The target is the phage gp6-like head-tail connector protein from Sphingomonas sp. Leaf33.

Target sequence, possibly one domain of the protein: MTLDEAKAYLRLETAQDDALIAGLVASARSLCEAFLGQRLIRGEVTETVAADGAWHRLGAAPVVAITSVAGAGVLPVTAYAVDIDPAGEGWVRSGVGGTVRVTYRAGIAEDDGGVPAAVAHGVVRLAAHLYLDRGEVGPPPTTVAALWRPFRRLRLAPEGRA

Starting nanobody, numbered sequentially along the chain like the target: QVKLEESGGGLVQAGRSLRLSCAASEHFSSILLMGWFRQAPGKERESVAVIDLPGGTASYADSVKGRFTISRDNAKKTLYLQMNSLKPEDTAVYYCAALRRGRRISFSWGQGTQVTVSS

Modelled complex:
């Protein structure tokens, strides 16, 4: 999803709004990730999880690898459990008390080329919508939501795991 | 609407630097996009530098790349534009603008601050 794609969609030939349009593409990506409940591009995430003996769902998805679980220092592998379920949610359990830091990788694609076309087209369309709706109040186009909905995660309640 | 107040403009010699500030009335968590725009007399307003606040990605007009840097201070609710190596063609009224997050999307604009670059 690029500045040039958004300008082509808008049929713009001038450069006076290039910084604005590039910024709107970035914001449309952020809104897309919020809508989907998923990161688009894979990256490392570190978060703190309660070590209270219960399973806790990781905040970012889809999880492709859980690479470390650390307490105040190095933990033996027997001090925690990890899981990545078929839906791509990551889970961590530890009974060591306090909190643990969990490092993992999450995201749909390694780069922009791996983002599903419908998702990428929706980002471009939303950026164009935000550009054209300058100062006017209105909801985002329903056609963008329709492009993204097949990729939206069903959010499972955290207490759903024993 | 987000209230925006710019400051830091003035008269400066070519080759020198200025830093513009924009104080926002709201925490940046409620704002999707902020940026700096400028308008010279008799010209259309143009975007100078824009930042996606959730992701932190900055974008710049080609005419200012390498010379201007946009940044923010979340605690002070303030956006900055560092303008280095100023040129007479940078002379304009500079505006801060914000796109608030929410069901209804609209831009808020500051009143502007004059930057004049003498040759």
């Amino acid at each position: 999803m690029t500045l040039d794609e958004a300008k082509a969609y808008l049929r713009l030939e001038t450069a006076q709004d290039d910084a604005l349009i590039a910024g709107l593409v970035a914001s449309a990506r952020s809104l897309c990730e919020a809508f989907l409940g998923q990161r688009l591009i894979r990256g490392e995430v570190t978060e703190t999880v309660a070590a209270d003996g219960a399973w806790h769902r990781l905040g970012a998805a889809p999880v492709v690898a859980i690479t470390s679980v650390a307490g105040a220092g190095v933990l033996p592998v027997t001090a925690y459990a990890v899981d990545i379920d078929p839906a791509g949610e990551g889970w961590v359990r530890s009974g060591v008390g306090g909190t643990v830091r969990v490092t993992y990788r999450a995201g749909i694609a390694e780069d922009d080329g791996g983002v599903p076309a419908a998702v990428a087209h929706g980002v471009v369309r939303l950026a164009a919508h935000l550009y054209l709706d300058r100062g006017e109040v209105g909801p985002p186009p329903t056609t963008v939501a329709a492009l993204w909905r097949p990729f939206r995660r069903l959010r499972l309640a955290p207490e759903g795991r024993a | 609407q987000v209230k925006l107040e710019e400051s830091g403009g003035g008269l400066v010699q070519a080759g020198r630097s200025l830093r513009l500030s924009c104080a926002a009335s709201e925490h940046f968590s409620s704002i999707l996009l902020m940026g700096w725009f400028r308008q010279a007399p008799g010209k259309e307003r143009e975007s100078v530098a824009v930042i996606d606040l959730p992701g932190g990605t900055a974008s710049y007009a080609d005419s200012v790349k390498g010379r201007f840097t946009i940044s923010r201070d979340n605690a002070k609710k303030t956006l900055y534009l560092q303008m280095n190596s100023l040129k007479p063609e940078d002379t304009a009224v500079y505006y801060c603008a914000a796109l608030r997050r929410g069901r209804r999307i609209s831009f808020s604009w500051g009143q502007g601050t004059q930057v004049t670059v003498s040759s």

All structures and outcomes here are computed predictions, and none comes from an experiment.

What happens when the binder changes from L to F at position 32, in CDR1? Predicted affinity decreases. The ring rests on target S27 and L31 just as leucine does, while binder I105 loses contact with target L130. The extra bulk seems to disturb nearby packing, so the starting sequence remains the working design.

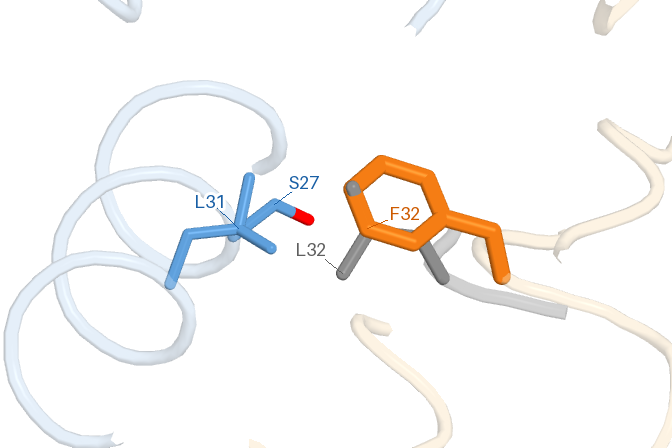
L to F at position 32 beside target S27 and L31, with the old side chain gray, the new one orange and target residues blue. Here and below, any dashes link polar atoms that lie close in one sampled model; only those that persist from model to model count as bonds in the text.

How does D to E at position 52, in CDR2, fare? The predicted effect is negative, and the edit is dropped. Aspartate packs against target A26 and S27 and hydrogen-bonds to S27 and S30. Glutamate keeps only the A26 packing and the S30 bond. Its charge is the same, so its added length is the likely problem.

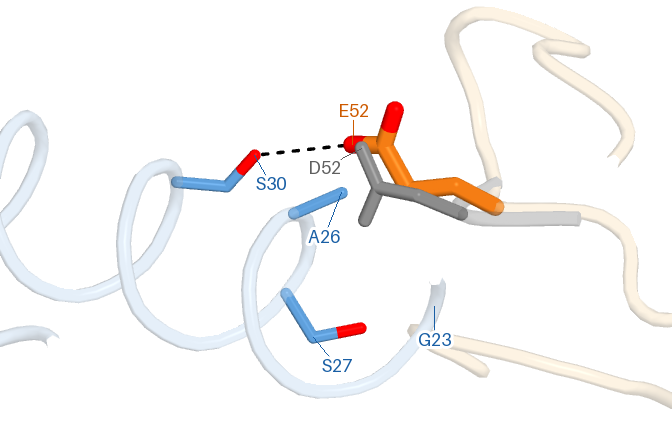
D to E at position 52, with target G23, A26, S27 and S30.

What follows from I to V at position 105, in CDR3? Predicted affinity is about the same. Isoleucine touches L130 on a target helix, whereas the smaller valine touches V137 in a target loop. One hydrophobic contact apparently substitutes for another, and the working design keeps isoleucine.

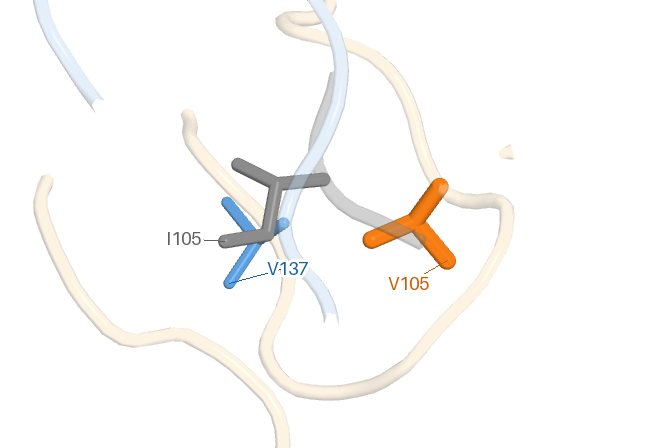
I to V at position 105 near target V137, with the old binder laid onto the new pose.

What does L to Y at position 33, in CDR1, do? It is expected to hurt greatly and is discarded. Leucine lies against target G23 and L24, but the variant cannot be placed on the target with confidence. Glycine lets a partner come very close to a helix, which probably leaves too little room for an aromatic ring.

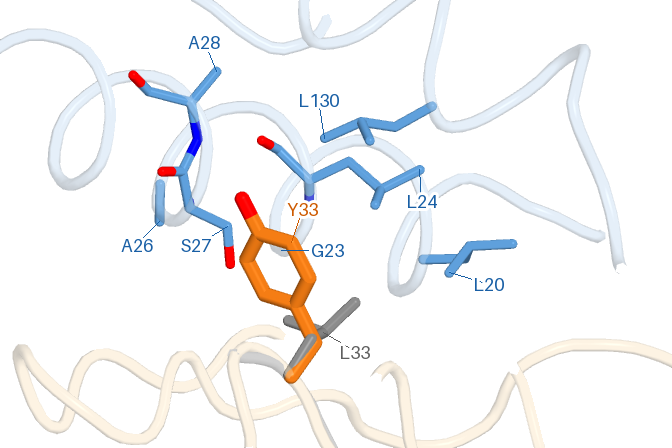
L to Y at position 33, overlaid on the earlier pose near target L20, G23, L24 and S27.

And R to Y at position 104, in CDR3? Predicted affinity decreases sharply, so arginine stays. It only grazes target V137, yet with tyrosine no reliable binding arrangement emerges. So light a contact does not explain so large a loss.

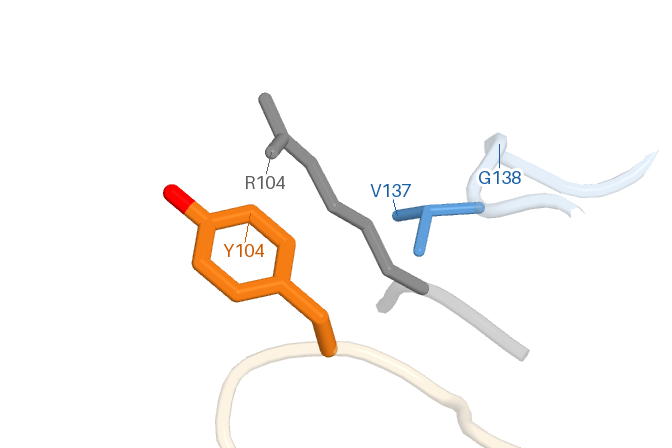
R to Y at position 104, overlaid on the earlier pose beside target V137 and G138.

How does the design respond to S to L at position 59, in CDR2? The predicted effect is neutral. Serine touches target A22, and leucine reaches A19 as well, but binder S47 and D52 lose hydrogen bonds to target A19 and S27, respectively. Gains and losses may cancel, and the edit is not kept.

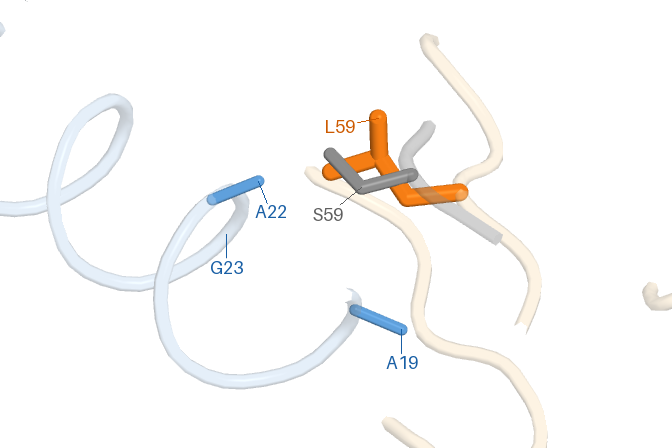
S to L at position 59, with target A19, A22 and G23.

What comes of V to E at position 50, in CDR2? This edit is expected to reduce affinity severely and is rejected. Valine sits on target A19 and L20, while the variant has no dependable modelled position. These nonpolar side chains cannot compensate a carboxylate for the water it would give up, a plausible cause of the loss.

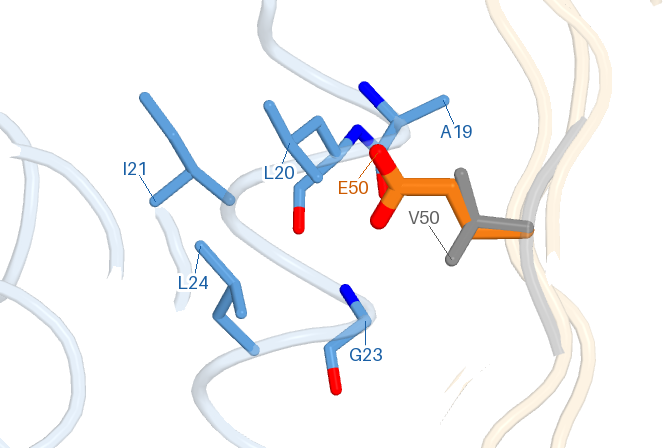
V to E at position 50, overlaid on the earlier pose near target A19, L20, G23 and L24.

What about D to Y at position 52? The predicted effect is strongly negative, and aspartate is retained. In place of its hydrogen bonds to target S27 and S30, there is no trustworthy model of the complex. As with glutamate, the side chain probably extends too far for a site so near the helix.

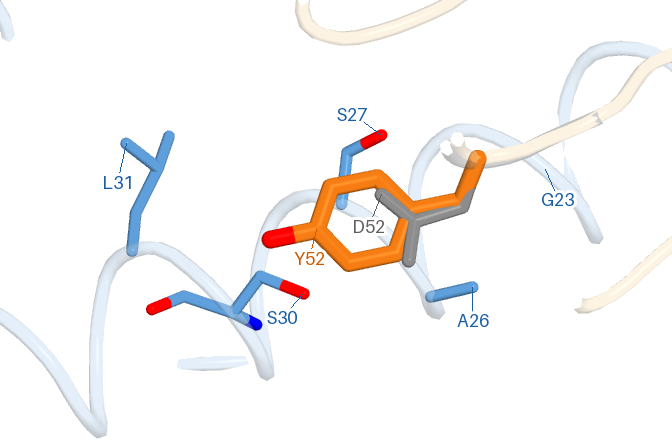
D to Y at position 52, overlaid on the earlier pose with target G23, A26, S27, S30 and L31.

What is the effect of F to W at position 107, in CDR3? Predicted affinity increases, and this variant becomes the working design. Tryptophan preserves phenylalanine's contact with target L20, adds packing against R134 and hydrogen-bonds to that residue's backbone. A broader ring with a hydrogen-bond donor appears well suited to linking the target's helix and loop, even though binder R45 now sits near the like charge of R134.

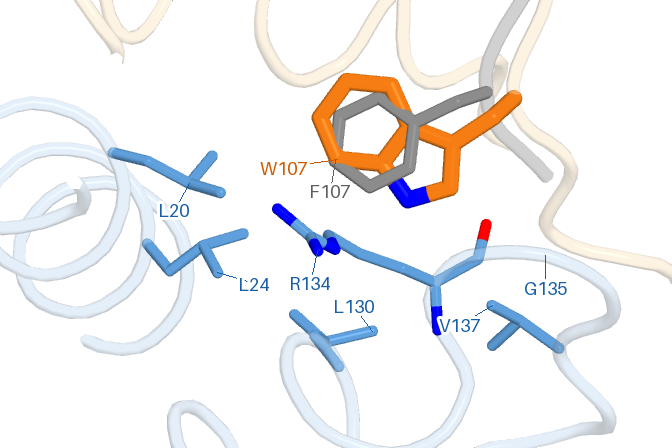
F to W at position 107, with target L20, L24, L130, R134, G135 and V137.

With W107 in place, how does R to L at position 104 fare? It is expected to hurt and is set aside. Arginine brushes target E136 and V137, whereas leucine packs on V137 and P139. Other CDR3 contacts form, but binder T57 and S59 lose their hold on target A26 and A22. Both leucine and tyrosine remove a positive charge near the acidic E136, which may be why neither matches arginine.

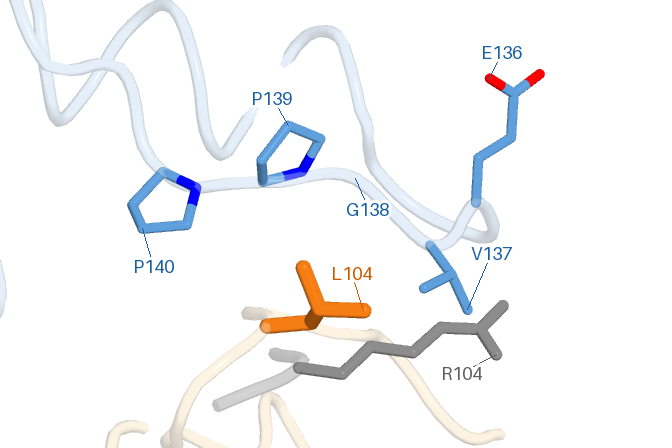
R to L at position 104, along target E136 to P140.

What does R to L at position 101, also in CDR3, bring? Predicted affinity is essentially unchanged, and the edit is not adopted. Either side chain only skims target L31, suggesting a peripheral position. Binder W107 loses its hydrogen bond to the target's R134 backbone without an evident cost.

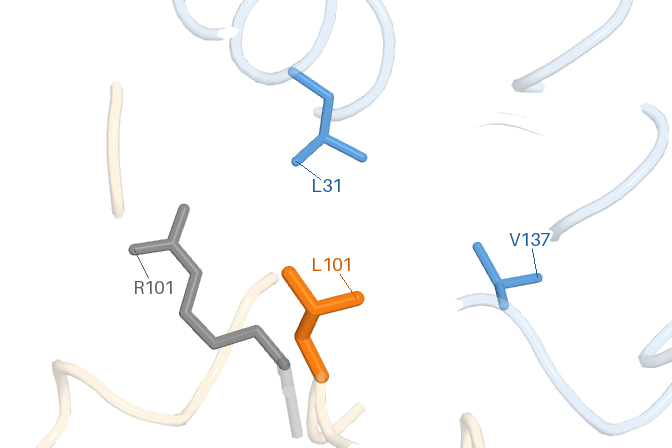
R to L at position 101, with target L31 and V137.

How about S to R at position 59? It is expected neither to help nor to hurt, so serine stays. Arginine extends the contact from target A22 to A19 and G23. Binder S47 gains a hydrogen bond to target D17, while it and binder E44 lose bonds to target Q16. As with leucine, covering more of the helix seems to be offset elsewhere.

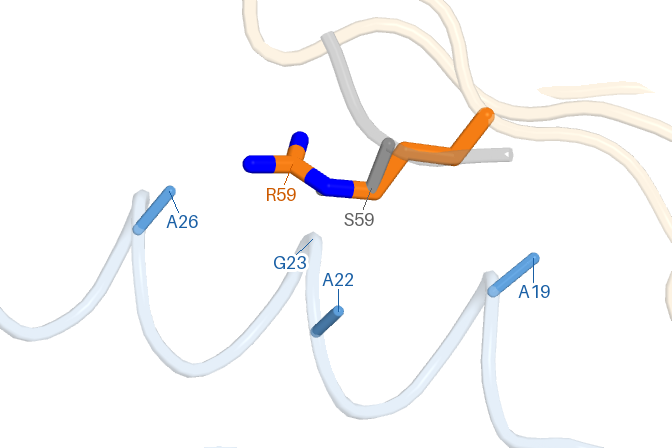
S to R at position 59, with target A19, A22, G23 and A26.

Where does L to F at position 33 lead? Predicted affinity decreases substantially, and leucine is kept. Phenylalanine retains target G23 and L24 and adds L20, but framework residues E46 and S47 of the binder lose their contacts with target Q16. The ring may be levering the framework away. Since it lacks tyrosine's hydroxyl, bulk is the likelier explanation for both outcomes.

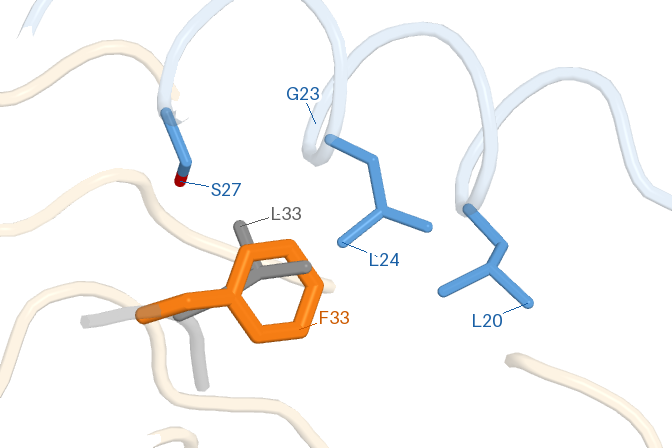
L to F at position 33, with target L20, G23, L24 and S27.

What results from R to Y at position 103, in CDR3? The predicted effect is negligible. Arginine has no consistent contact with the target, and tyrosine merely brushes its G138 and P139. This side chain appears to lie at the margin of the interface, and the working design stays as it is.

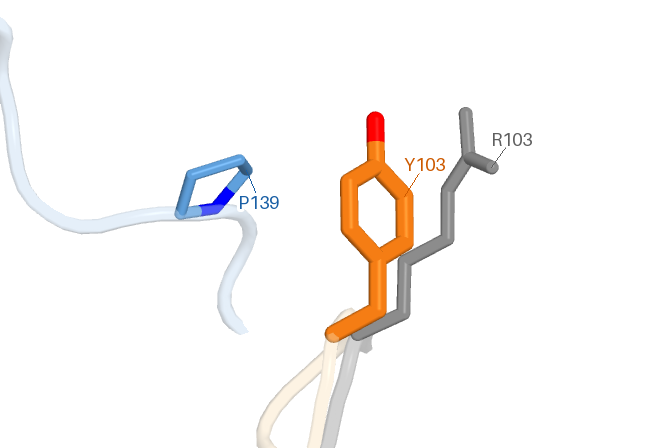
R to Y at position 103, near target P139.

What happens with I to F at position 105? The edit is expected to enhance affinity and joins W107 in the working design. Isoleucine by now touches target L130 and V137. Phenylalanine keeps both and reaches L31 and P140, while its backbone hydrogen-bonds to those of target V137 and G138. Binder L99 and R104 also gain packing, though W107 loses its bond to target R134. The ring seems to fill a hydrophobic hollow that isoleucine and valine only partly occupy.

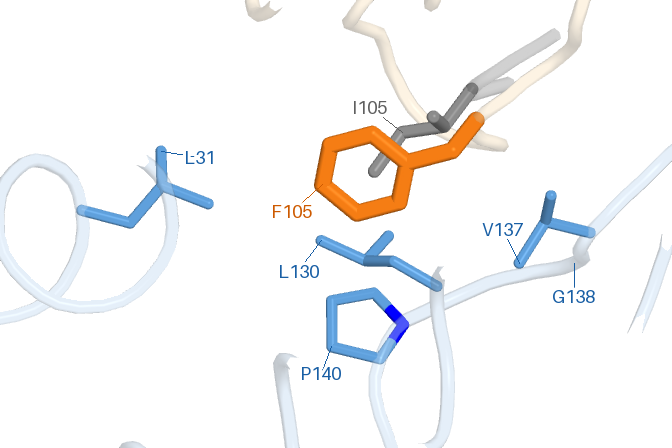
I to F at position 105, with target L31, L130, V137, G138 and P140.

How does D to E at position 52 behave alongside F105 and W107? Predicted affinity decreases here too, and the edit is dropped. Glutamate packs on target A26 and S27 and bonds to S30, but again misses aspartate's hydrogen bond to S27. Binder P54 and S59 also lose contact with the helix, consistent with an overlong side chain.

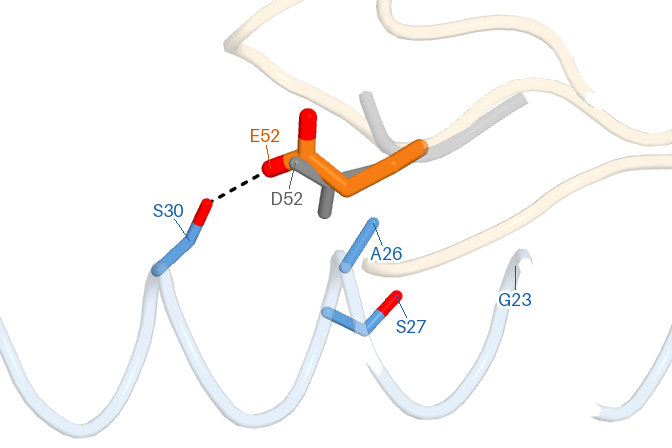
D to E at position 52, shown with target G23, A26, S27 and S30.

What does L to Y at position 32 do? The predicted effect is negative and large, so leucine remains. Of its target partners S27 and L31, tyrosine keeps only L31. Binder P54 and R104 lose packing, and F105 loses its backbone bond to target G138. Together with the phenylalanine variant, this suggests that a ring here unsettles the neighboring loops.

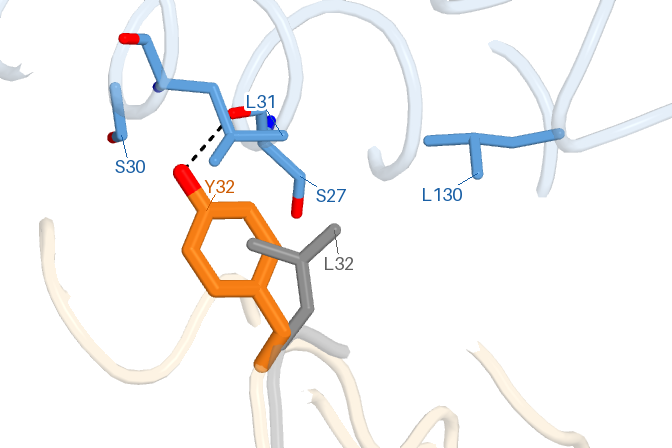
L to Y at position 32, with target S27, S30, L31 and L130.

And D to N at position 52? Predicted affinity holds about level, and the edit is not carried forward. Asparagine reproduces aspartate's packing and its hydrogen bonds to target S27 and S30, adding a bond to the A26 backbone, while binder W107 and W109 lose bonds to the target loop. Compared with glutamate and tyrosine, it suggests that size and hydrogen-bond geometry matter more here than charge.

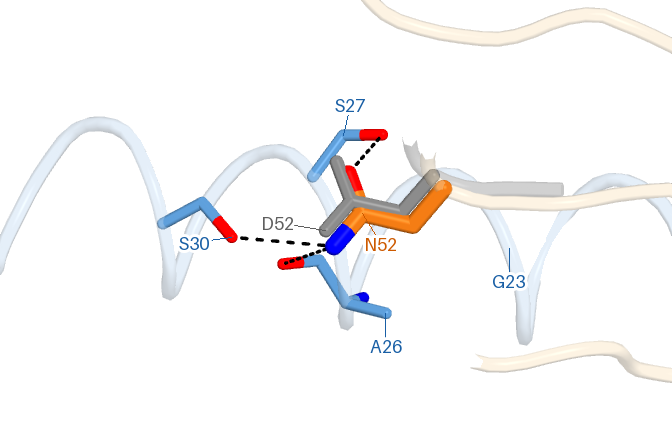
D to N at position 52, with target G23, A26, S27 and S30.

The best design overall combines F to W at position 107 with I to F at position 105, and its predicted affinity is far above that of the starting nanobody.

Final sequence: QVKLEESGGGLVQAGRSLRLSCAASEHFSSILLMGWFRQAPGKERESVAVIDLPGGTASYADSVKGRFTISRDNAKKTLYLQMNSLKPEDTAVYYCAALRRGRRFSWSWGQGTQVTVSS

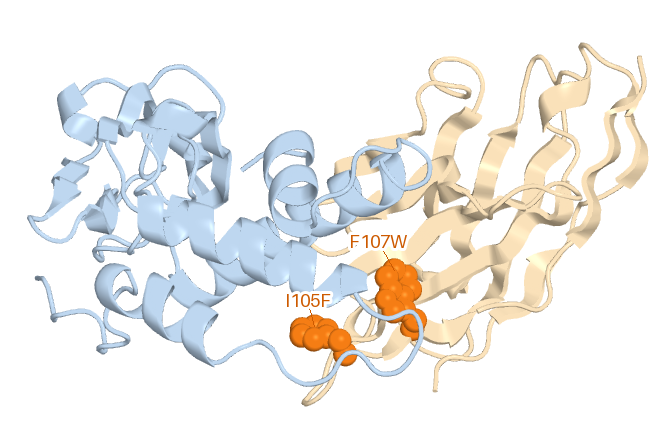
The whole final complex, with the target pale blue, the binder pale orange and the changed side chains at positions 105 and 107 as orange spheres.

The predictions favor large aromatic side chains where CDR3 meets the target's loop: phenylalanine at binder position 105, among target L31, L130, V137 and P140, and tryptophan at 107, spanning target L20, R134 and G135. They also favor arginine at 104, which forms a salt bridge with target E136 in the final model.

Against the target helix running from A19 to L31, they favor compact side chains: leucine at binder positions 32 and 33, nonpolar valine at 50, and aspartate or asparagine at 52 to bond with target S27 and S30. Binder framework residues E44, E46 and S47 hold target Q16, though no variant alters them. Binder positions 59, 101 and 103 tolerate the edits tried without predicted gain. The edits to avoid are rings at 32, 33 or 52, glutamate at 50 or 52, and leucine or tyrosine at 104.